# Substitutions in a nanobody against an Icc-related phosphoesterase

The target was an Icc-related predicted phosphoesterase from Rhizobiaceae.

Target sequence: MKLWIFSDLHLEFDPTPLPIPEADVAICAGDISTDGILPSIDWLSHIGKRMPVVFVAGNHEFYYSSVQEDLESARRQLGERPWQNVYFQENSAVAIQGVRFLGTTLWTDYRLLGSPQPSMAHAEDTMTDFKRIKYRKFPYKRFRPIDAFRMHRDAIAYLKTTKNSDWDKTVVVSHHAPSMKSIPAVYRNDPATPHFASDLEALIHELRPELWVHGHIHARADYMIGGTRVVCNPRGYPQENGVSHFDPGLVIDV

Starting nanobody, numbered sequentially along the chain: EVQLVESGGGLVQPGGSLTLSCAASGFTVSSYAMAWYRQAPGKKRELVAGISKNGGTLYMDSVKGRFTISRDNAKNSVYLQMNSLRAEDTAVYYCARIDGNIFLDDYEIHWGQGTLVTVSS

Co-folded model of the target and the binder:
């Protein structure tokens, strides 16, 4: 099976569409646009006319919007059928041509550099996510690092339920990164880093997916954890041109 | 007031070397990520090199091994040493202060005025 992999198009900054390569399934690891999950699904539907799209929300899908209402709205409209061949996933799976695709935004447990409390405090003070995302609009609830932590715990619990499957091939799609190995060396000790990645290498050795695709970090990644390939192919922001190493036609066999 | 003043641009032959300097005022360079960008005529501005608060560096592929970013905290200045220059390096070079982390999240860029580098025979 040929997988076309991309993430972090950030259409709010660069509306230029991608040329659509020949592939069997498109994998979109989030951060297509802002102001909700549905606008990103609507945009991805033009790719859905050519091939199935597996999509997870990134943090930017929730910007100027809310986690709970956006997830509820997306599930309501897609829970009965795929919207124009776009399969939005949050702690859920879709099977396409005998391959199981697991999807979750994932978030983080803030433990990448040790104790979570200092990293959660740093993230609340400094990260744009906690300034531009609501947890809920009605009644109003602020989005806080503890909410992201809880969403991560739910994601890990979900992924553990997929162990001991009869599936020959599994692909995991997340937005946040599953390992420090995705973090550019310049940031590996930066206090912001636990907001972007978690250490899931033990879980990966347990689940043994063929491929783990993620986004969020605007640096190309392609590495192995045991028998699992981990890939990030982000477009990123326009001013990151020449250093993100985005490949608009990246196709991987699984 | 944040000010970034670039100097050291000019005309140089292919294979030559040049050092760009960026004098900063209104803030301490060691408290921020600092970067050099360039813009060739008719092209988008692109990141050339960056240096983090902790001294970690990054480079675009086409300059890796030829260019070196550094800073001098005592002079509150950032430098770009450019060796083995090529015609494709011809551009206006901008010093930048980065409020945030490149690659990780939203960040704001405070730009200098730019200094022209021309690589020509």
């Amino acid at each position: 099976m040929k997988l076309w992999i991309f993430s972090d198009l950030h259409l709010e900054f660069d509306p230029t569409p991608l040329p659509i390569p020949e592939a069997d399934v498109a994998i979109c690891a989030g951060d297509i646009s802002t102001d909700g999950i549905l606008p990103s699904i609507d945009w991805l539907s033009h790719i859905g006319k050519r091939m199935p799209v597996v999509f997870v929300a990134g943090n930017h899908e929730f910007y100027y919007s809310s986690v709970q209402e956006d997830l509820e709205s997306a599930r309501r409209q897609l829970g009965e059928r795929p919207w124009q061949n776009v399969y939005f996933q949050e702690n859920s799976a879709v099977a396409i041509q005998g391959v199981r695709f697991l999807g979750t935004t994932l978030w983080t447990d803030y433990r990448l550099l040790g104790s979570p409390q200092p990293s959660m405090a740093h993230a609340e003070d400094t990260m744009t996510d906690f300034k531009r995302i609501k947890y809920r609009k009605f009644p109003y609830k602020r989005f806080r690092p503890i909410d992201a932590f809880r969403m991560h715990r739910d994601a890990i619990a979900y992924l553990k339920t997929t162990k001991n499957s009869d599936w020959d091939k599994t692909v995991v799609v997340s937005h946040h990164a599953p390992s420090m190995k995705s973090i550019p060396a310049v940031y590996r000790n930066d206090p912001a880093t636990p907001h972007f990645a978690s250490d899931l290498e033990a879980l990966i050795h347990e689940l043994r997916p063929e491929l783990w695709v993620h986004g969020h970090i605007h640096a190309r990644a392609d590495y192995m954890i045991g028998g699992t390939r981990v890939v990030c192919n982000p477009r990123g922001y326009p001013q990151e041109n020449g250093v993100s190493h985005f490949d608009p036609g990246l196709v991987i066999d699984v | 007031e944040v000010q970034l003043v670039e100097s050291g641009g000019g005309l140089v032959q292919p294979g030559g070397s040049l050092t760009l300097s960026c004098a900063a005022s209104g803030f301490t360079v060691s408290s921020y990520a600092m970067a050099w960008y360039r813009q060739a005529p008719g092209k988008k501005r692109e990141l050339v090199a960056g240096i983090s608060k902790n001294g970690g560096t990054l480079y675009m592929d086409s300059v890796k091994g030829r260019f070196t970013i550094s800073r001098d905290n005592a002079k509150n200045s950032v430098y770009l040493q450019m060796n083995s220059l090529r015609a494709e390096d011809t551009a206006v070079y901008y010093c930048a202060r980065i409020d945030g982390n490149i690659f990780l999240d939203d960040y704001e860029i405070h730009w200098g005025q730019g200094t022209l580098v021309t690589v020509s025979s």

All structures, and every verdict on whether binding rose, fell or held steady, were computed rather than measured.

## Valine in place of Ile102

Following this substitution in the binder's CDR3 loop, the complex showed greatly impaired predicted binding. Ile102 had made a backbone hydrogen bond to the target's Tyr187, and with valine the nanobody could not be placed reliably. That backbone contact does not explain why losing one side-chain carbon mattered so much. The starting design remained the baseline.

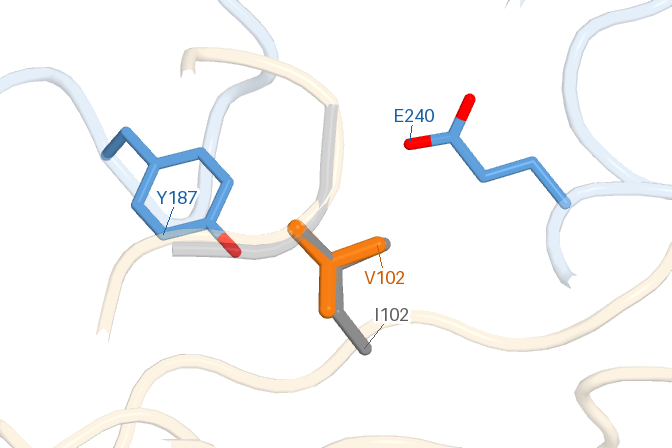
Valine (orange) in place of Ile102 (gray), with target residues Tyr187 and Glu240 (blue). In every panel, a dashed line is a polar contact in that particular model; a bond that most other predictions lack is treated as absent in the text.

## Tryptophan in place of Phe103, serine in place of Asp105

These substitutions reduced predicted affinity for the target. Trp103 kept a backbone hydrogen bond to the target's His218 and reached Val186, but lost packing against His218 and Ala219 and a backbone bond to Glu240. Ser105 removed a negative charge near the target's Asp129 and hydrogen-bonded to His216 and Tyr237. The larger ring may have fitted poorly, though either substitution could have been responsible.

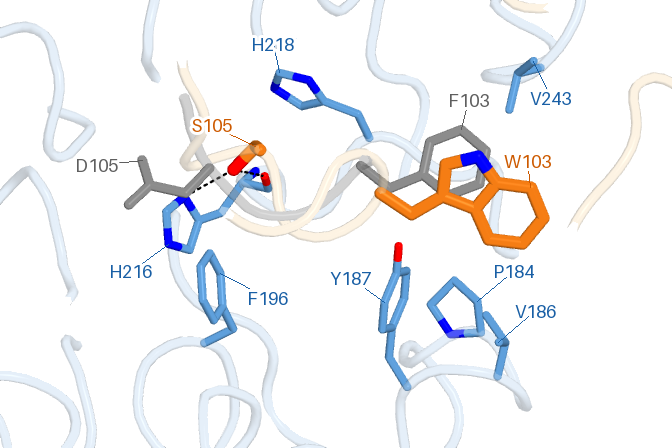
Tryptophan and serine in place of Phe103 and Asp105, with target residues including Val186, His216 and His218.

## Isoleucine in place of Leu104, alanine in place of Tyr107

When this pair was applied to the binder, predicted binding fell sharply, and no dependable model of the complex emerged. Leu104 had rested against the target's Tyr187, Phe196 and Ile217. Tyr107 had lain against the target's Tyr237, Gln239 and Glu240, hydrogen-bonding to the last. Isoleucine branches closer to the backbone and alanine lacks the ring, so either patch might have suffered.

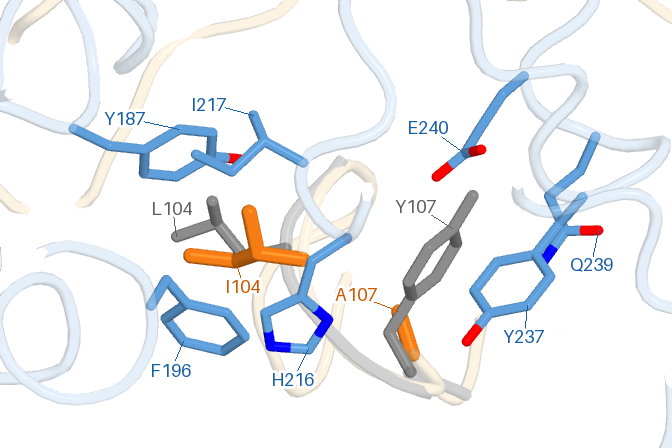
Isoleucine and alanine in place of Leu104 and Tyr107, with target residues including Phe196, Ile217, Tyr237 and Glu240.

## Aspartate in place of Phe103, serine in place of Asp105

Following these substitutions, modelled binding was severely impaired and the nanobody's position became uncertain. Phe103 had sat among the target's Pro184, Tyr187, His218, Ala219 and Val243. Ser105 had done less badly alongside tryptophan, which suggests that this largely nonpolar patch disfavored a small, charged side chain.

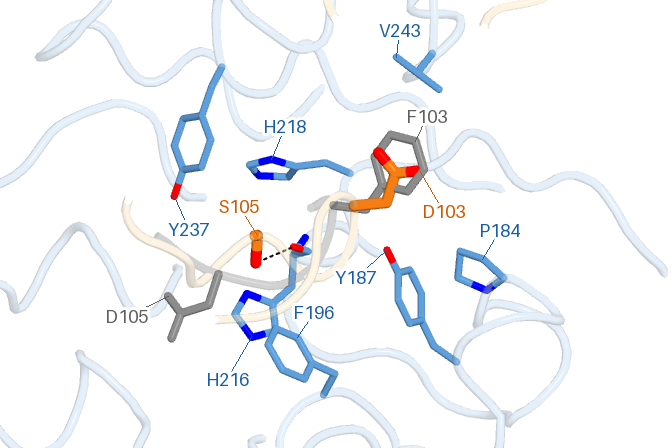
Aspartate and serine in place of Phe103 and Asp105, with target residues including Pro184, His218 and Val243.

## Arginine in place of Ser52, isoleucine in place of Leu104

The two substitutions greatly reduced predicted affinity, leaving no trustworthy bound structure. Ser52, in CDR2, had only grazed the target's Val186, where a long, charged arginine may have been hard to accommodate. Isoleucine at binder position 104 had now appeared in two large losses, casting suspicion on it without isolating its effect.

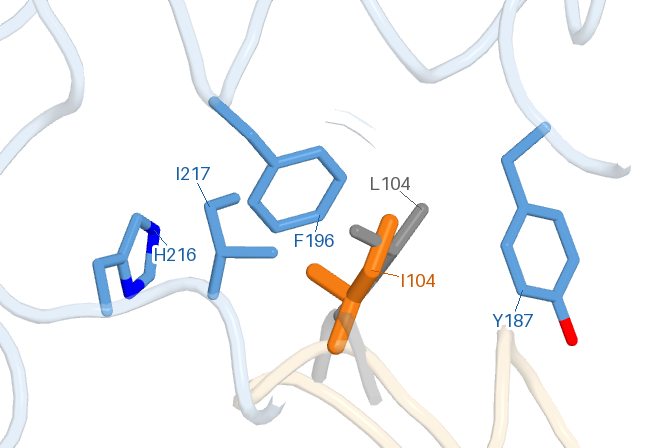
Isoleucine in place of Leu104, with target residues Tyr187, Phe196, His216 and Ile217.

## Isoleucine in place of Leu58, tyrosine in place of Asn101

With these substitutions applied, predicted binding went up, and the design became the baseline. In CDR2, Ile58 settled against the target's Val186, which leucine had only brushed. Tyr101 kept asparagine's contact with the target's Tyr187, extended to Met127 and Ala192, and hydrogen-bonded to Asp190. Elsewhere, the binder's Asn54, Asp105 and Asp106 gained hydrogen bonds, while Phe103 left the target's Pro184. Closer packing at either substituted position could have contributed.

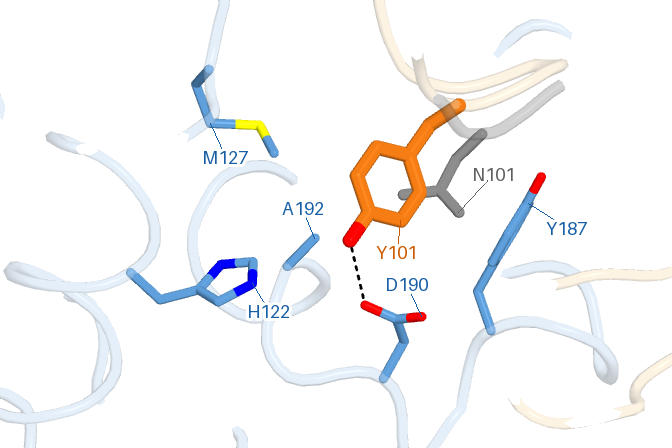
Tyrosine in place of Asn101, with target residues including Met127, Tyr187, Asp190 and Ala192.

## Leucine in place of Phe103

Following this substitution, the complex showed improved predicted binding, and leucine joined the baseline. Like phenylalanine, it touched the target's His218, Glu240 and Val243, with backbone hydrogen bonds to the first two. A smaller hydrophobic side chain apparently sufficed.

The benefit may have arisen elsewhere. The binder's Ile58 reached the target's Tyr187, and the binder's Asp105 moved away from the like-charged target residue Asp129, although it gave up hydrogen bonds to neighboring Thr128.

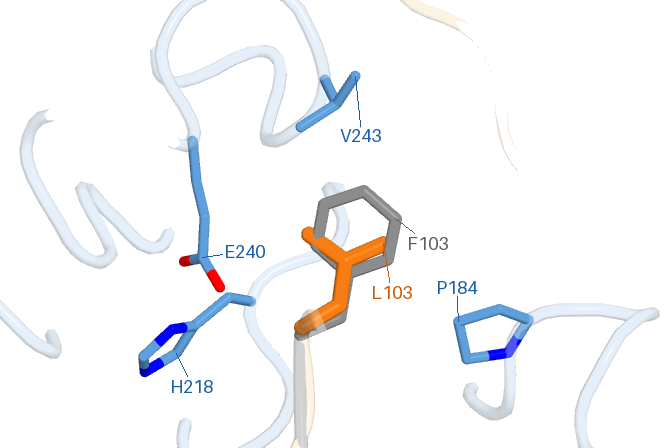
Leucine in place of Phe103, with target residues Pro184, His218, Glu240 and Val243.

## Histidines in place of Ile102 and Asp105

The double substitution sharply reduced computed affinity, and the complex could not be modelled with confidence. Ile102 had supplied its backbone bond to the target's Tyr187, while Asp105 had only skimmed the target around Thr128 and Phe196. The earlier valine result made position 102 a plausible cause, but the two histidines' effects could not be separated.

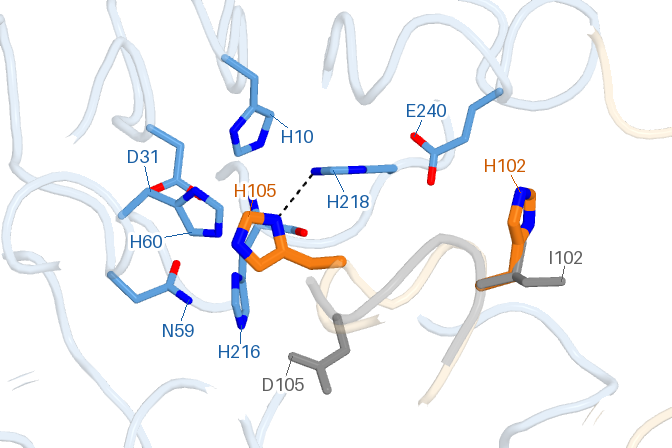
Histidines in place of Ile102 and Asp105, with target residues including His60, His216, His218 and Glu240.

## Phenylalanine in place of Asp105

When this substitution was made, predicted binding dropped steeply. The ring pressed against the target's Met127 and Phe196, which aspartate had hardly reached, while the binder's Tyr101 lost its own contact with Met127. The added bulk may have disturbed the loop, though the contacts do not account for so large a loss.

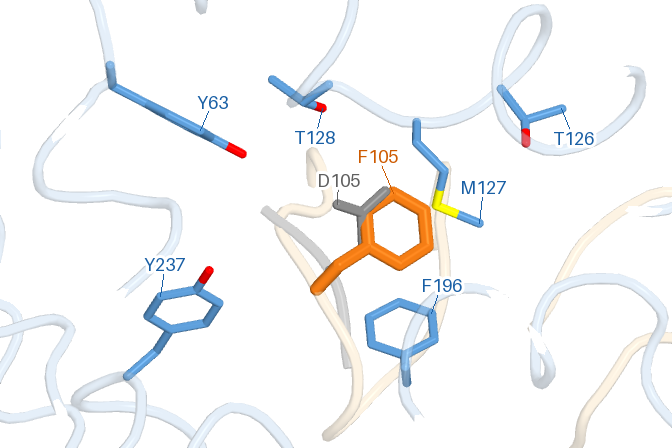
Phenylalanine in place of Asp105, with target residues including Met127, Thr128 and Phe196.

## Asparagine in place of Asp105, leucine in place of Asp106

Following these substitutions, predicted binding was essentially unchanged, and the baseline was kept. Asn105 met the target's Met127 and Phe196 with much less bulk than phenylalanine. Asp106 had contacted the target's His60, Tyr63 and Thr128 and formed a salt bridge with Arg132; leucine instead lay against Phe13 and Tyr237. The new packing may have offset the lost polar interactions.

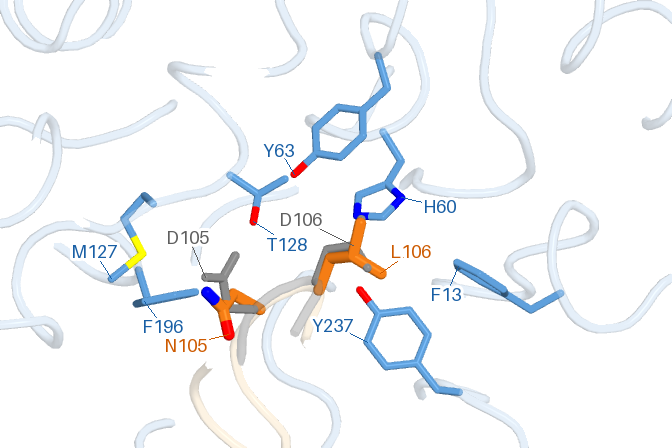
Asparagine and leucine in place of Asp105 and Asp106, with target residues including Phe13, Met127, Phe196 and Tyr237.

## Tyrosine in place of Asp106

This substitution was roughly neutral with respect to predicted affinity and was not carried forward. Tyrosine exchanged the salt bridge for packing against the target's Arg132, stayed beside Thr128 and reached Phe13. A negative charge at binder position 106 therefore appeared dispensable.

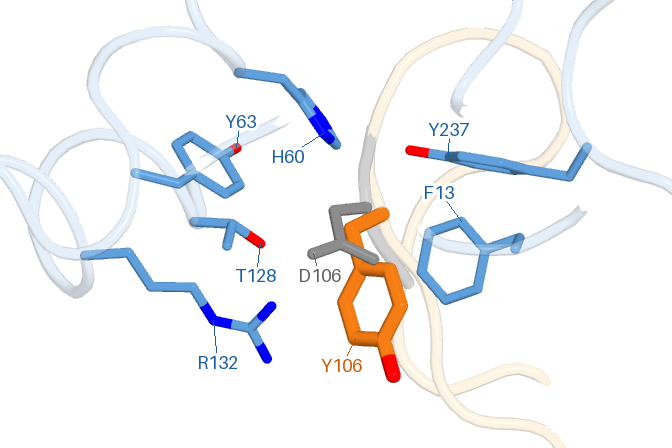
Tyrosine in place of Asp106, with target residues including Phe13, Thr128 and Arg132.

## Threonine in place of Ser52, asparagine in place of Tyr101

With this pair applied, predicted binding rose, and both entered the baseline. Threonine, one methyl group larger than serine, turned a glancing contact into packing against the target's Val186 and Tyr187. The restored Asn101 kept the target's Tyr187 but gave up Met127, Asp190 and Ala192. The binder's Asp106 also gained hydrogen bonds to the target's His60 and Tyr63.

Tyrosine's wider reach was evidently not essential, although neither substitution could be credited alone.

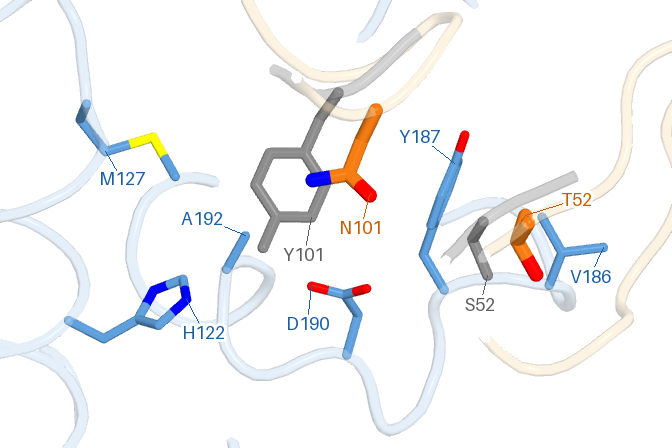
Threonine and asparagine in place of Ser52 and Tyr101, with target residues including Val186, Tyr187 and Asp190.

## Proline in place of Asn101, phenylalanine in place of Leu104

Following these substitutions, the complex showed impaired predicted binding. Both residues kept their predecessors' contacts and reached the target's Ala192, with phenylalanine adding Ile183 and Thr193. However, hydrogen bonds from the binder's Leu103 and Asp106 to the target's Glu240 and His60, respectively, disappeared, and the binder's Asp105 approached the target's like-charged Asp31. A stiffer, bulkier loop may have gained packing at its neighbors' expense.

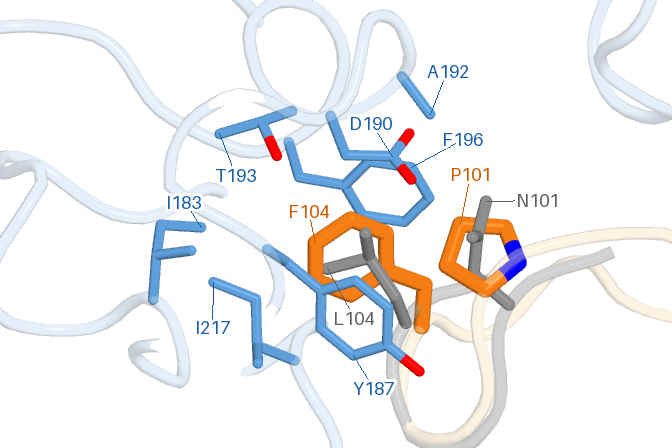
Proline and phenylalanine in place of Asn101 and Leu104, with target residues including Ile183, Tyr187, Ala192 and Phe196.

## Asparagine in place of Thr52, phenylalanine in place of Leu103

These substitutions greatly reduced predicted affinity. Asn52 traded packing against the target's Val186 and Tyr187 for a hydrogen bond to the Val186 backbone. Phe103 reached the target's Pro184 but lost both its packing and its backbone bond with Glu240. The result agreed with the earlier preference for leucine, though the polar residue at binder position 52 may also have hurt.

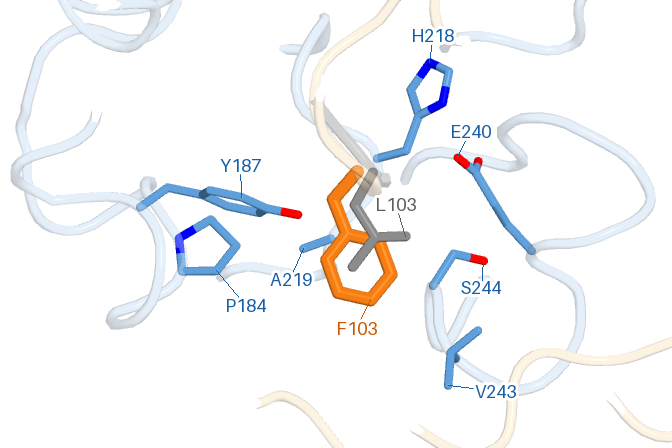
Phenylalanine in place of Leu103, with target residues including Pro184, His218, Glu240 and Val243.

## Proline in place of Ile102

When proline was introduced, predicted binding fell far below the baseline. The backbone hydrogen bond to the target's Tyr187 survived, so the contacts offered no clear explanation. Together with the valine result, this suggested that isoleucine helped to shape the loop.

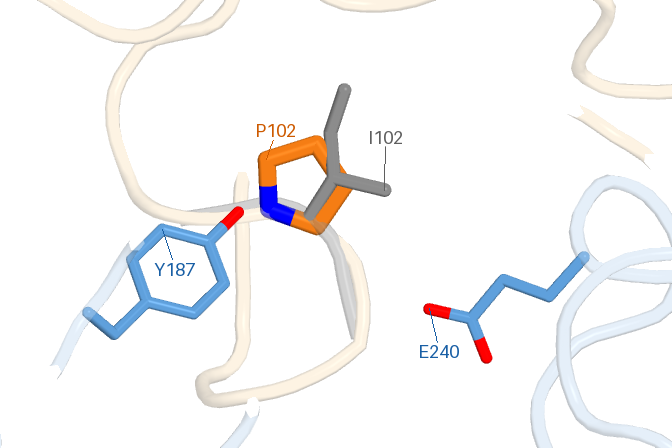
Proline in place of Ile102, with target residues Tyr187 and Glu240.

## The final design

The best design carried threonine in place of Ser52, isoleucine in place of Leu58 and leucine in place of Phe103. It was predicted to bind far better than the starting nanobody, with a confidently modelled interface.

Final sequence: EVQLVESGGGLVQPGGSLTLSCAASGFTVSSYAMAWYRQAPGKKRELVAGITKNGGTIYMDSVKGRFTISRDNAKNSVYLQMNSLRAEDTAVYYCARIDGNILLDDYEIHWGQGTLVTVSS

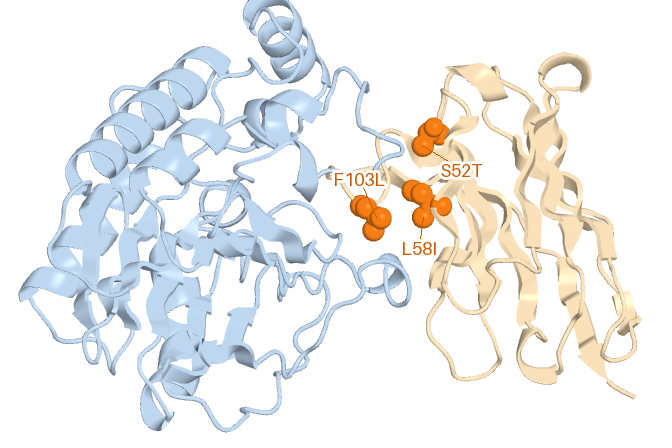
The final complex, with the target in pale blue, the binder in pale orange and side chains that differ from the start as orange spheres.

## What this target wants from a binder

The predictions favored an interface carried by CDR3, with backbone hydrogen bonds from Ile102 and Leu103 to the target's Tyr187, His218 and Glu240. Leucine beat phenylalanine at binder position 103. Leu104 covered the target's Tyr187, Phe196 and Ile217, and Tyr107 its Tyr237 and Glu240; both looked worth keeping, though they were changed only in paired substitutions.

In CDR2, the favored designs set compact, branched side chains, Thr52 and Ile58, against the target's Val186. The binder's framework residues Tyr37, Lys44, Leu47 and Asp61 added contacts but were never varied. Binder position 101 worked with asparagine or tyrosine, and 106 tolerated uncharged replacements.

The predictions argued against replacing the binder's Ile102 or putting a bulky ring at 105, where small polar residues seemed better suited. More tentatively, they disfavored aspartate or tryptophan at 103, and arginine or asparagine at 52. Overall, they favored modest gains in packing that left the loop's backbone hydrogen bonds intact.